Student: The target is a response regulator from Mailhella, possibly just one domain of it: MEALVITPRPDFWDALRPAFAAHEASLRCVPTLEEGYALLRTSRFDLALLDLDVDTDALRKAAIGVLSINAMVNMASVCGMGEEKFHSAMEGLGLIMDLPRTPDEADIGRLLEALRVIMG

The starting nanobody, numbered sequentially, is: QVQLVESGGGLVQPGGSLRLSCAASGFTSSNSRMAWFRQAPGKEREGVSWLFLVVDLTTYVDSVKDRFTISRHNANNTVYLQMNMLKPEDTAIYYCAAFKSTYYGNAATRVDYWGQGTQVTVSS

The two are predicted to dock like this:
């Protein structure tokens, strides 16, 4: 399992690599949406993590950008926006969940277990 | 109870066109995603095109981009797939698909309702 992480804070995600490895997953970080989109066109990923420090409208547009390249890539956001706001802002796109702003190992485990069920 | 009924399949020469229809009953248009999948003999069912109703977005797999167009007619709750410049590789059973949830991905394993399928054969 390979995850693409679009993030301005790669060191934070590097610290979580052991949590991903414990679930037989790897991650590749890129700093911008443009670089993330370029990789999605040329490489296969099971998951795209949108760790963007942006408002909900920009996050929605970023997710639409992923779907425009590959509708079958699973997506999660990293905003900690609460269920009600996540539902209203991100409904209809097939996102699998929204993680806290500072996800821990348990959050990563929950995400990757959910992803494994979705992938079947 | 949701029912999806495909029509419009058939035999066509390479370079030809077909328009598939999917009539949906018992299905509301709000928050729903609809898609076309296809299955060639001996292969797994694969995605072709998606219609994301909430965001008014259409997407396509690379192999059909610029040849196929997914669209919807709200008045009769029908989804279409216009297929142009058909190739022998497009030969398959085409399935209309609907997703009940607006979450949890867009792959075949997450489809809640399937149509019966319509055969498309591209042969000279």
């Amino acid at each position: 399992m390979e995850a693409l992480v679009i993030t301005p804070r790669p060191d934070f995600w590097d610290a979580l690599r052991p949590a991903f490895a414990a679930h037989e997953a790897s991650l590749r970080c890129v700093p911008t949406l443009e670089e993330g989109y370029a990789l999605l066109r040329t490489s296969r990923f099971d998951l795209a993590l949108l760790d963007l420090d942006v408002d909900t409208d920009a996050l929605r547009k970023a997710a639409i950008g992923v779907l425009s390249i590959n509708a079958m890539v699973n997506m999660a956001s990293v905003c900690g926006m609460g269920e009600e706001k996540f539902h209203s802002a991100m409904e209809g796109l097939g996102l699998i969940m929204d993680l806290p702003r500072t996800p821990d190992e348990a959050d990563i485990g929950r995400l990757l277990e959910a992803l494994r069920v979705i992938m079947g | 109870q949701v029912q999806l009924v495909e029509s419009g399949g058939g035999l066509v020469q390479p370079g030809g066109s077909l328009r598939l229809s999917c009539a949906a009953s018992g299905f509301t248009s709000s928050n729903s995603r609809m898609a076309w999948f296809r299955q060639a003999p001996g292969k797994e069912r694969e995605g072709v095109s998606w219609l994301f109703l909430v965001v008014d977005l259409t997407t396509y797999v690379d192999s059909v981009k610029d040849r196929f167009t997914i669209s919807r007619h709200n008045a009769n709750n029908t989804v279409y797939l216009q297929m142009n410049m058909l190739k022998p590789e497009d030969t398959a059973i085409y399935y209309c698909a609907a997703f009940k949830s607006t979450y949890y991905g867009n792959a075949a394993t997450r489809v809640d309702y399937w149509g019966q399928g319509t055969q498309v054969t591209v042969s000279s």

Tutor: Every structure and binding effect we discuss is a computational prediction, not a measurement.

Student: What does Phe52→Asp + Val55→Thr + Thr109→Phe do to the nanobody?

Tutor: Predicted affinity decreases sharply, and no reliable pose emerges. In CDR2, Phe52 and Val55 originally cover the target's Ile64, Leu67, Ala71 and Leu93, while CDR3's Thr109 hydrogen-bonds to the target's Ile118 backbone. Polar replacements probably suit that hydrophobic patch poorly, but the three effects can't be separated.

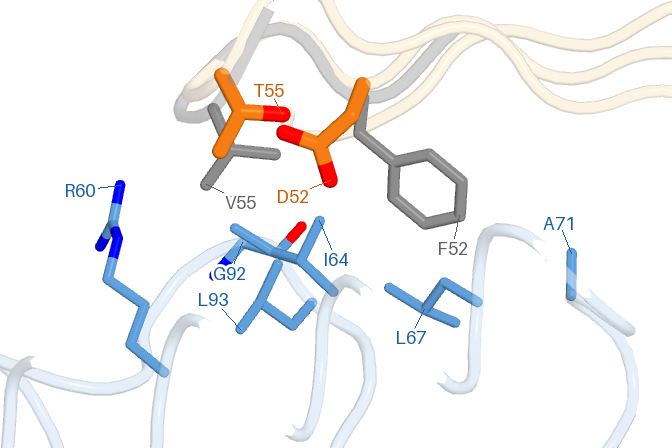
Phe52→Asp and Val55→Thr overlaid on the earlier pose, with old side chains gray, new ones orange, and target residues, including Leu67 and Leu93, blue. These views use one predicted model apiece and draw its polar contacts as dashes; the text counts only contacts that most of the models share.

Student: And Thr109→Asn alone?

Tutor: Predicted affinity is about the same. Asparagine, also short and polar, keeps the hydrogen bond to the target's Ile118 backbone. Thr109 stays for now.

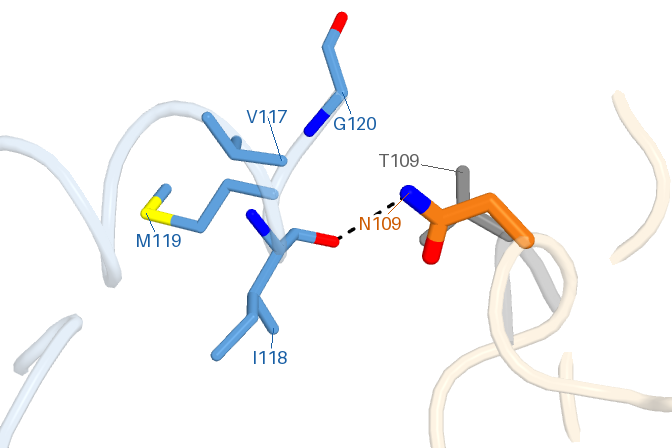
Thr109→Asn beside target residues Val117 to Gly120.

Student: What about Tyr104→Pro in CDR3?

Tutor: Predicted affinity increases, making this the best design so far. Proline loses tyrosine's backbone hydrogen bonds to the target's Gly94 and Leu95 but still rests against Ile96 and Ile118. The binder's Ser101 gains a hydrogen bond to target Glu91 and replaces Thr102 in packing against it. Proline's rigidity may favor this loop arrangement.

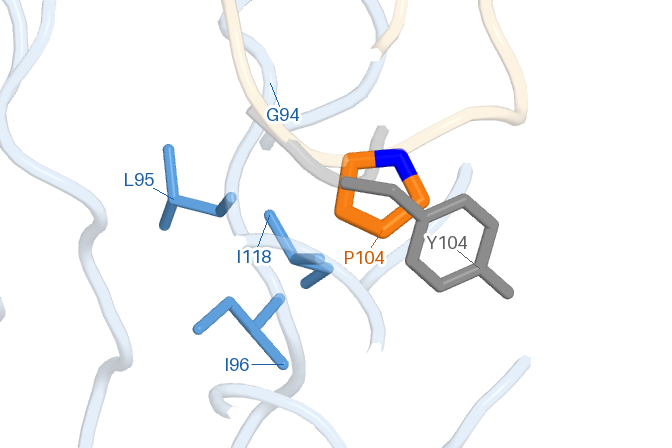
Tyr104→Pro with the target's Gly94, Leu95, Ile96 and Ile118.

Student: With Pro104 in place, how does Arg33→Gly fare?

Tutor: Predicted affinity is much lower, with no dependable pose. This CDR1 arginine lies against the target's loop at Gly92 and Leu93. Glycine removes that support and may also loosen the binder.

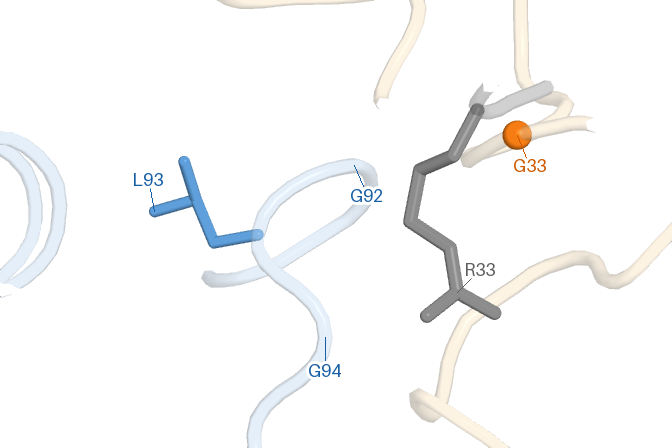
Arg33→Gly near the target's Gly92, Leu93 and Gly94.

Student: And Arg33→Thr + Gly105→Ser + Arg110→Gln?

Tutor: Together they are expected to hurt badly. Thr33 only grazes the target's Gly92. Ser105 trades a backbone hydrogen bond with target Gly94 for a bond to Asn74 and contact with Ile118, which Gln110 still touches. The binder's Thr59 also loses its hydrogen bonds to the target's Leu67 and Ser68 backbone. No single mutation can be blamed.

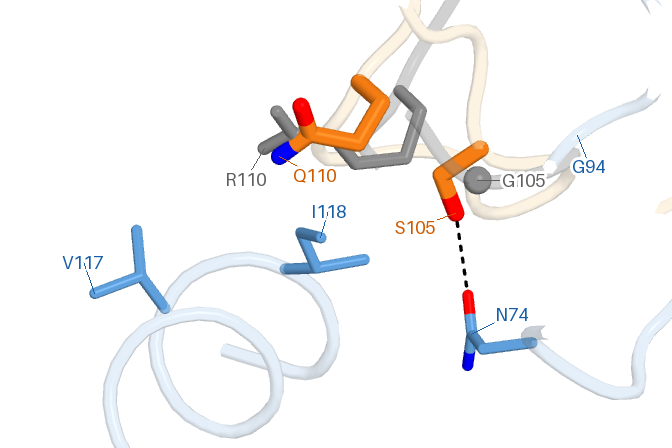
Gly105→Ser and Arg110→Gln with the target's Asn74, Gly94, Val117 and Ile118.

Student: What happens with Ser29→Phe?

Tutor: Predicted affinity hardly moves, so Ser29 stays. Neither side chain at this CDR1 position makes lasting contact with the target.

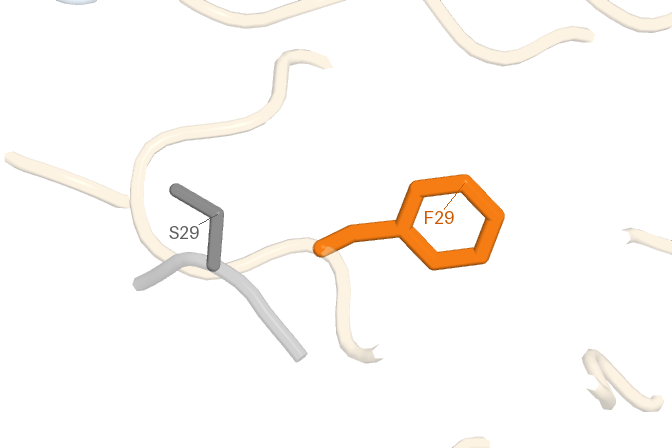
Ser29→Phe, with no target residue near enough to draw.

Student: How about Ser101→Tyr?

Tutor: It is predicted to be neutral and isn't kept. Tyrosine preserves serine's hydrogen bond and packing with the target's Glu91 and also reaches Gly92, without evident benefit.

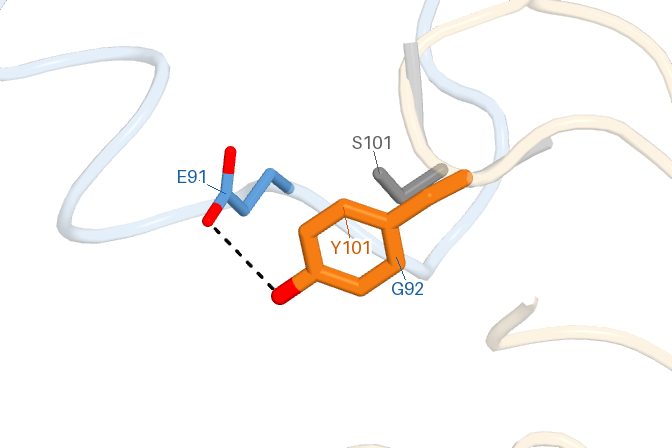
Ser101→Tyr beside the target's Glu91 and Gly92.

Student: What does Phe52→Arg do?

Tutor: It is predicted to weaken binding greatly, leaving no trustworthy pose. Phenylalanine sits among the target's Leu67, Ala71 and Leu93, where burying a charge is probably costly.

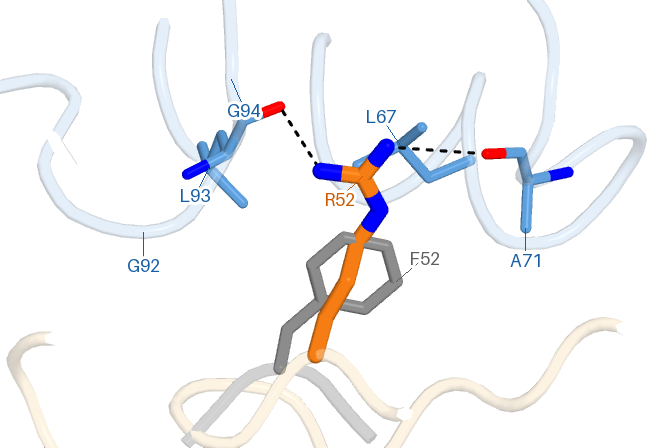
Phe52→Arg near the target's Leu67, Ala71 and Leu93.

Student: And Thr109→Gln?

Tutor: Predicted affinity decreases steeply. Glutamine hydrogen-bonds to the target's backbone at Met72 instead of Ile118, the pose shifts, and the binder's Thr59 loses its bonds. Since asparagine is tolerated, the extra length is the likely problem.

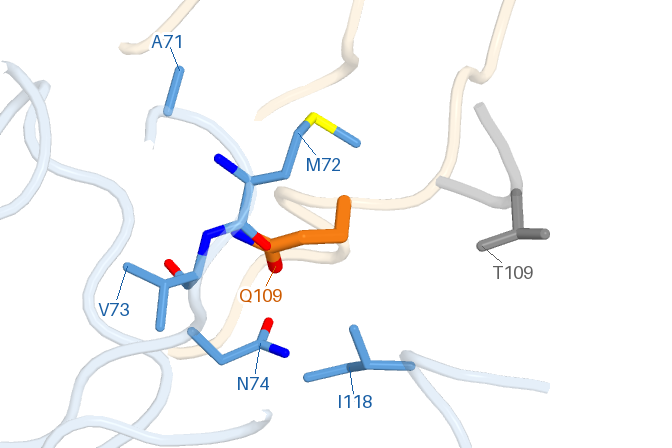
Thr109→Gln near the target's Met72, Asn74 and Ile118, with the old binder overlaid on the new pose.

Student: What about Phe52→Tyr?

Tutor: Predicted affinity is lower. The ring keeps the target's Leu67 but loses Ala71 and Leu93, and the binder's Thr59 and Ser101 lose their hydrogen bonds. Even an added hydroxyl seems unwelcome in this nonpolar spot.

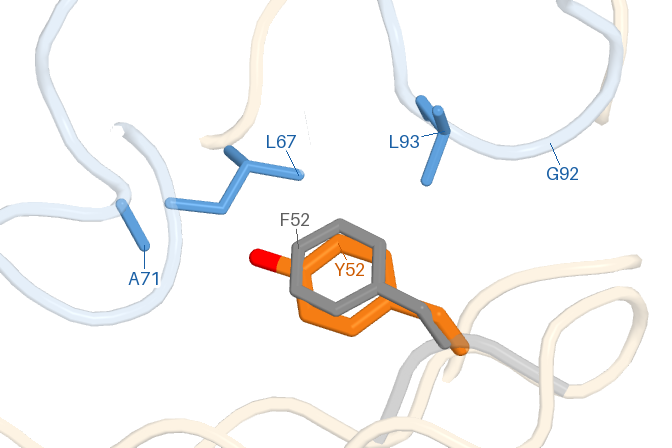
Phe52→Tyr with the target's Leu67, Ala71, Gly92 and Leu93.

Student: How does Ala107→Leu turn out?

Tutor: It is expected to hurt. This CDR3 alanine sits against the target's Met72, whereas leucine meets Ile118 in a shifted pose. New contacts form elsewhere, but the binder's Thr59 loses its hydrogen bonds. There may be too little room for leucine.

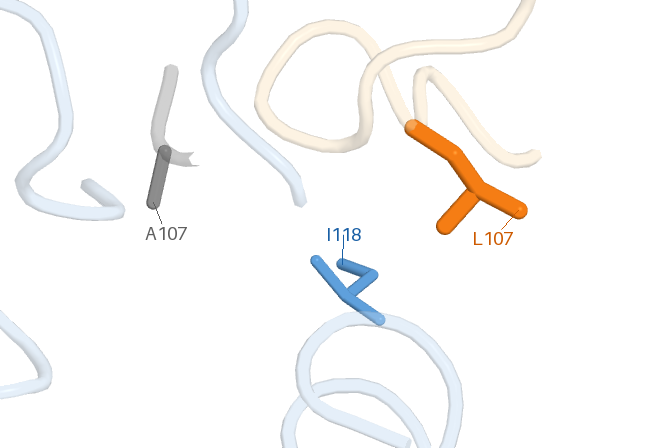
Ala107→Leu near the target's Ile118, with the old binder overlaid on the new pose.

Student: And Trp50→Leu in CDR2?

Tutor: Predicted affinity is far lower. Leucine still touches the target's Ala71 and Met72, but the hydrogen bonds from binder Thr59 and Ser101 disappear. Tryptophan's broad ring may hold the surrounding interface in position.

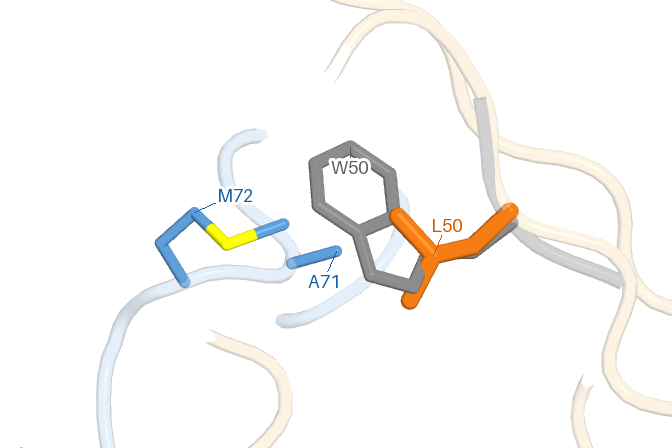
Trp50→Leu against the target's Ala71 and Met72.

Student: What of Arg33→His + Trp50→Phe + Phe52→Tyr?

Tutor: Predicted affinity decreases drastically, and the pose becomes uncertain. The original residues together cover the target's Leu67, Ala71, Met72, Gly92 and Leu93. Tyr52 is unfavorable alone, but the other mutations' shares are unknown.

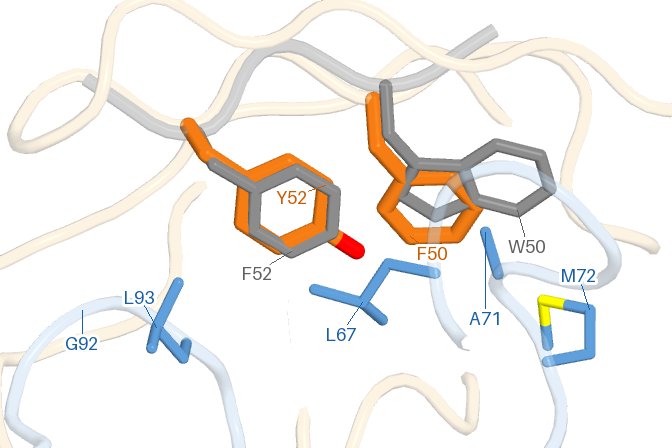
Phe52→Tyr and Trp50→Phe near the target's Leu67, Ala71, Met72 and Leu93.

Student: What does Val54→Phe do?

Tutor: Predicted affinity is essentially unchanged, so Val54 remains. In CDR2, valine only brushes the target's Glu91 and Gly92. Phenylalanine packs against both, but the binder's Ser101 loses its hold on Glu91, perhaps cancelling the gain.

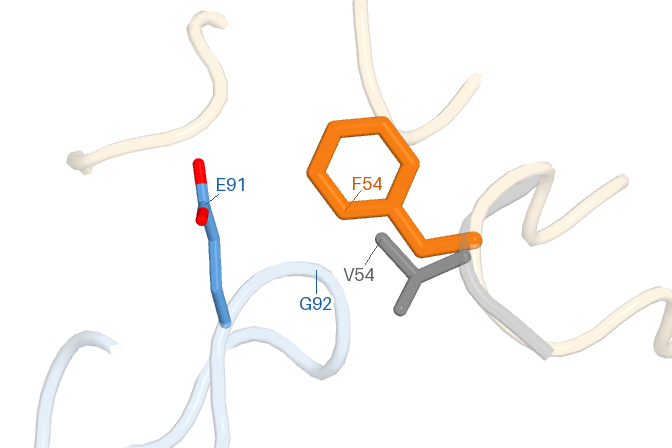
Val54→Phe beside the target's Glu91 and Gly92.

Student: And Thr109→Met?

Tutor: It is predicted to weaken binding severely. Methionine gives up the hydrogen bond to the target's Ile118 and settles against Met72 and Asn74. As with glutamine, the pose shifts and binder Thr59 loses its bonds, again suggesting excess length.

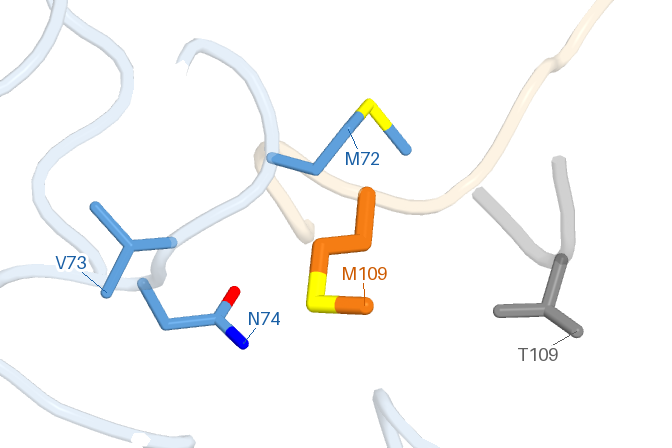
Thr109→Met by the target's Met72, Val73 and Asn74, with the old binder overlaid on the new pose.

Student: How about Leu57→Pro + Thr102→Gly + Pro104→Ser?

Tutor: Predicted affinity is much lower, with no credible pose. Leu57 normally contacts the target's helical Ile64 and Leu67, and Pro104 its Ile96 and Ile118, while Thr102 only skims His87 and Glu91. Lost hydrophobic packing or altered loop shapes could be responsible.

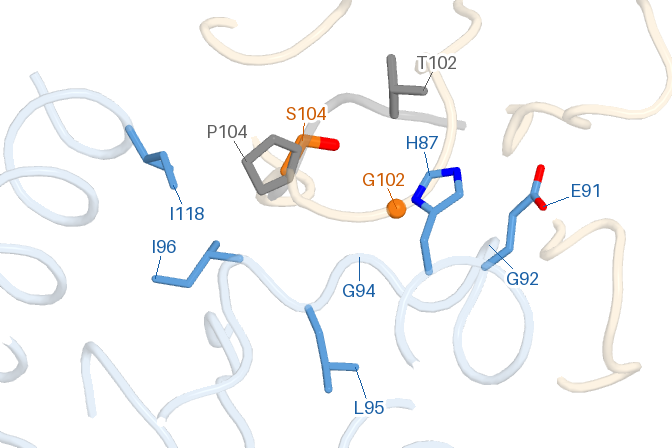
Pro104→Ser and Thr102→Gly near the target's His87, Glu91, Ile96 and Ile118.

Student: What about Ser32→Tyr + Ala107→Gly + Thr109→Asn?

Tutor: Predicted affinity is higher, and this becomes the best design so far. Position 32 has no stable target contact either way, Gly107 eases off the target's Met72, and Asn109 keeps the bond to Ile118. Binder Val54 gains contact with target Gly92, while Ser101 releases Glu91. These contacts don't explain the gain, and only Asn109 has been tried alone, with no clear effect.

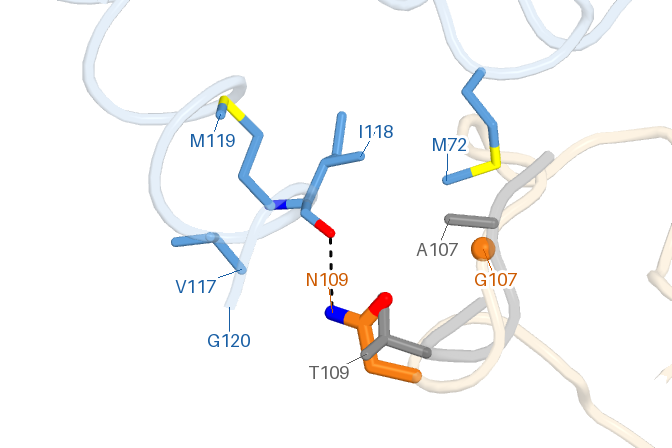
Thr109→Asn and Ala107→Gly with the target's Met72 and Val117 to Gly120.

Student: On that design, what does Tyr103→Arg do?

Tutor: It is predicted to strengthen binding and is kept. Both side chains make only glancing contact with the target's Gly94, so the effect is probably indirect. The binder's Ser101 regains its hydrogen bond and packing with target Glu91 and adds a backbone bond to Gly92, although Pro104 leaves the target's Ile96.

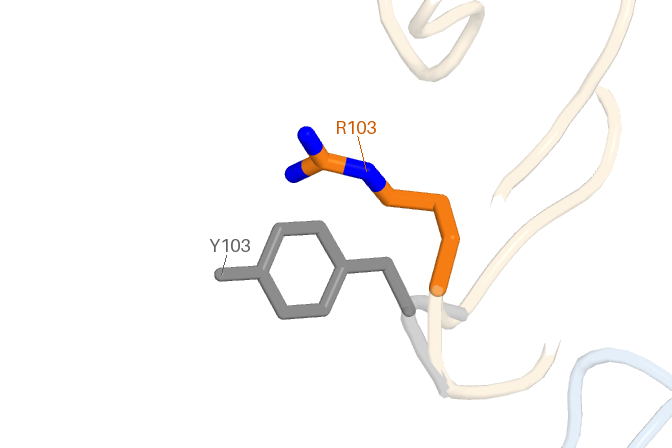
Tyr103→Arg, with no target residue close enough to show.

Student: Which design is best overall?

Tutor: The one carrying Ser32→Tyr + Tyr103→Arg + Tyr104→Pro + Ala107→Gly + Thr109→Asn. Its predicted affinity is far higher than the starting design's, and its interface is modelled with confidence.

Its sequence is: QVQLVESGGGLVQPGGSLRLSCAASGFTSSNYRMAWFRQAPGKEREGVSWLFLVVDLTTYVDSVKDRFTISRHNANNTVYLQMNMLKPEDTAIYYCAAFKSTRPGNGANRVDYWGQGTQVTVSS

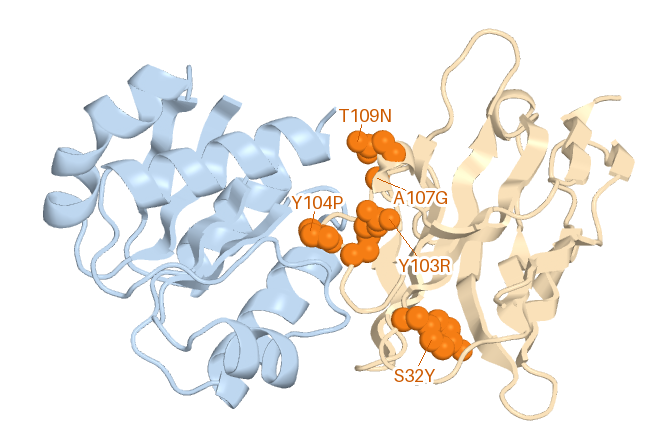
The final complex, with the target pale blue, the binder pale orange and mutated side chains as orange spheres.

Student: So what does this target want from a binder?

Tutor: The predictions favor hydrophobic CDR2 side chains over the target's Ile64, Leu67, Ala71, Met72 and Leu93. That means a large ring at Trp50 and a nonpolar one at Phe52, alongside Val55 and Leu57, which are never changed alone. Arg33 is worth keeping against the target's Gly92.

Around this core, the favored design hydrogen-bonds to the target's backbone through Thr59, Ser101, Gly105, Asn106 and position 109, which prefers a short polar side chain such as threonine or asparagine. In CDR3, the predictions also favor Arg103, Pro104 against the target's Ile118, and a small residue at 107.

They disfavor charge or a hydroxyl at 52, leucine at 50, glycine at 33, bulk at 107 and length at 109. Extra aromatic rings at 29, 54 or 101 bring no predicted gain.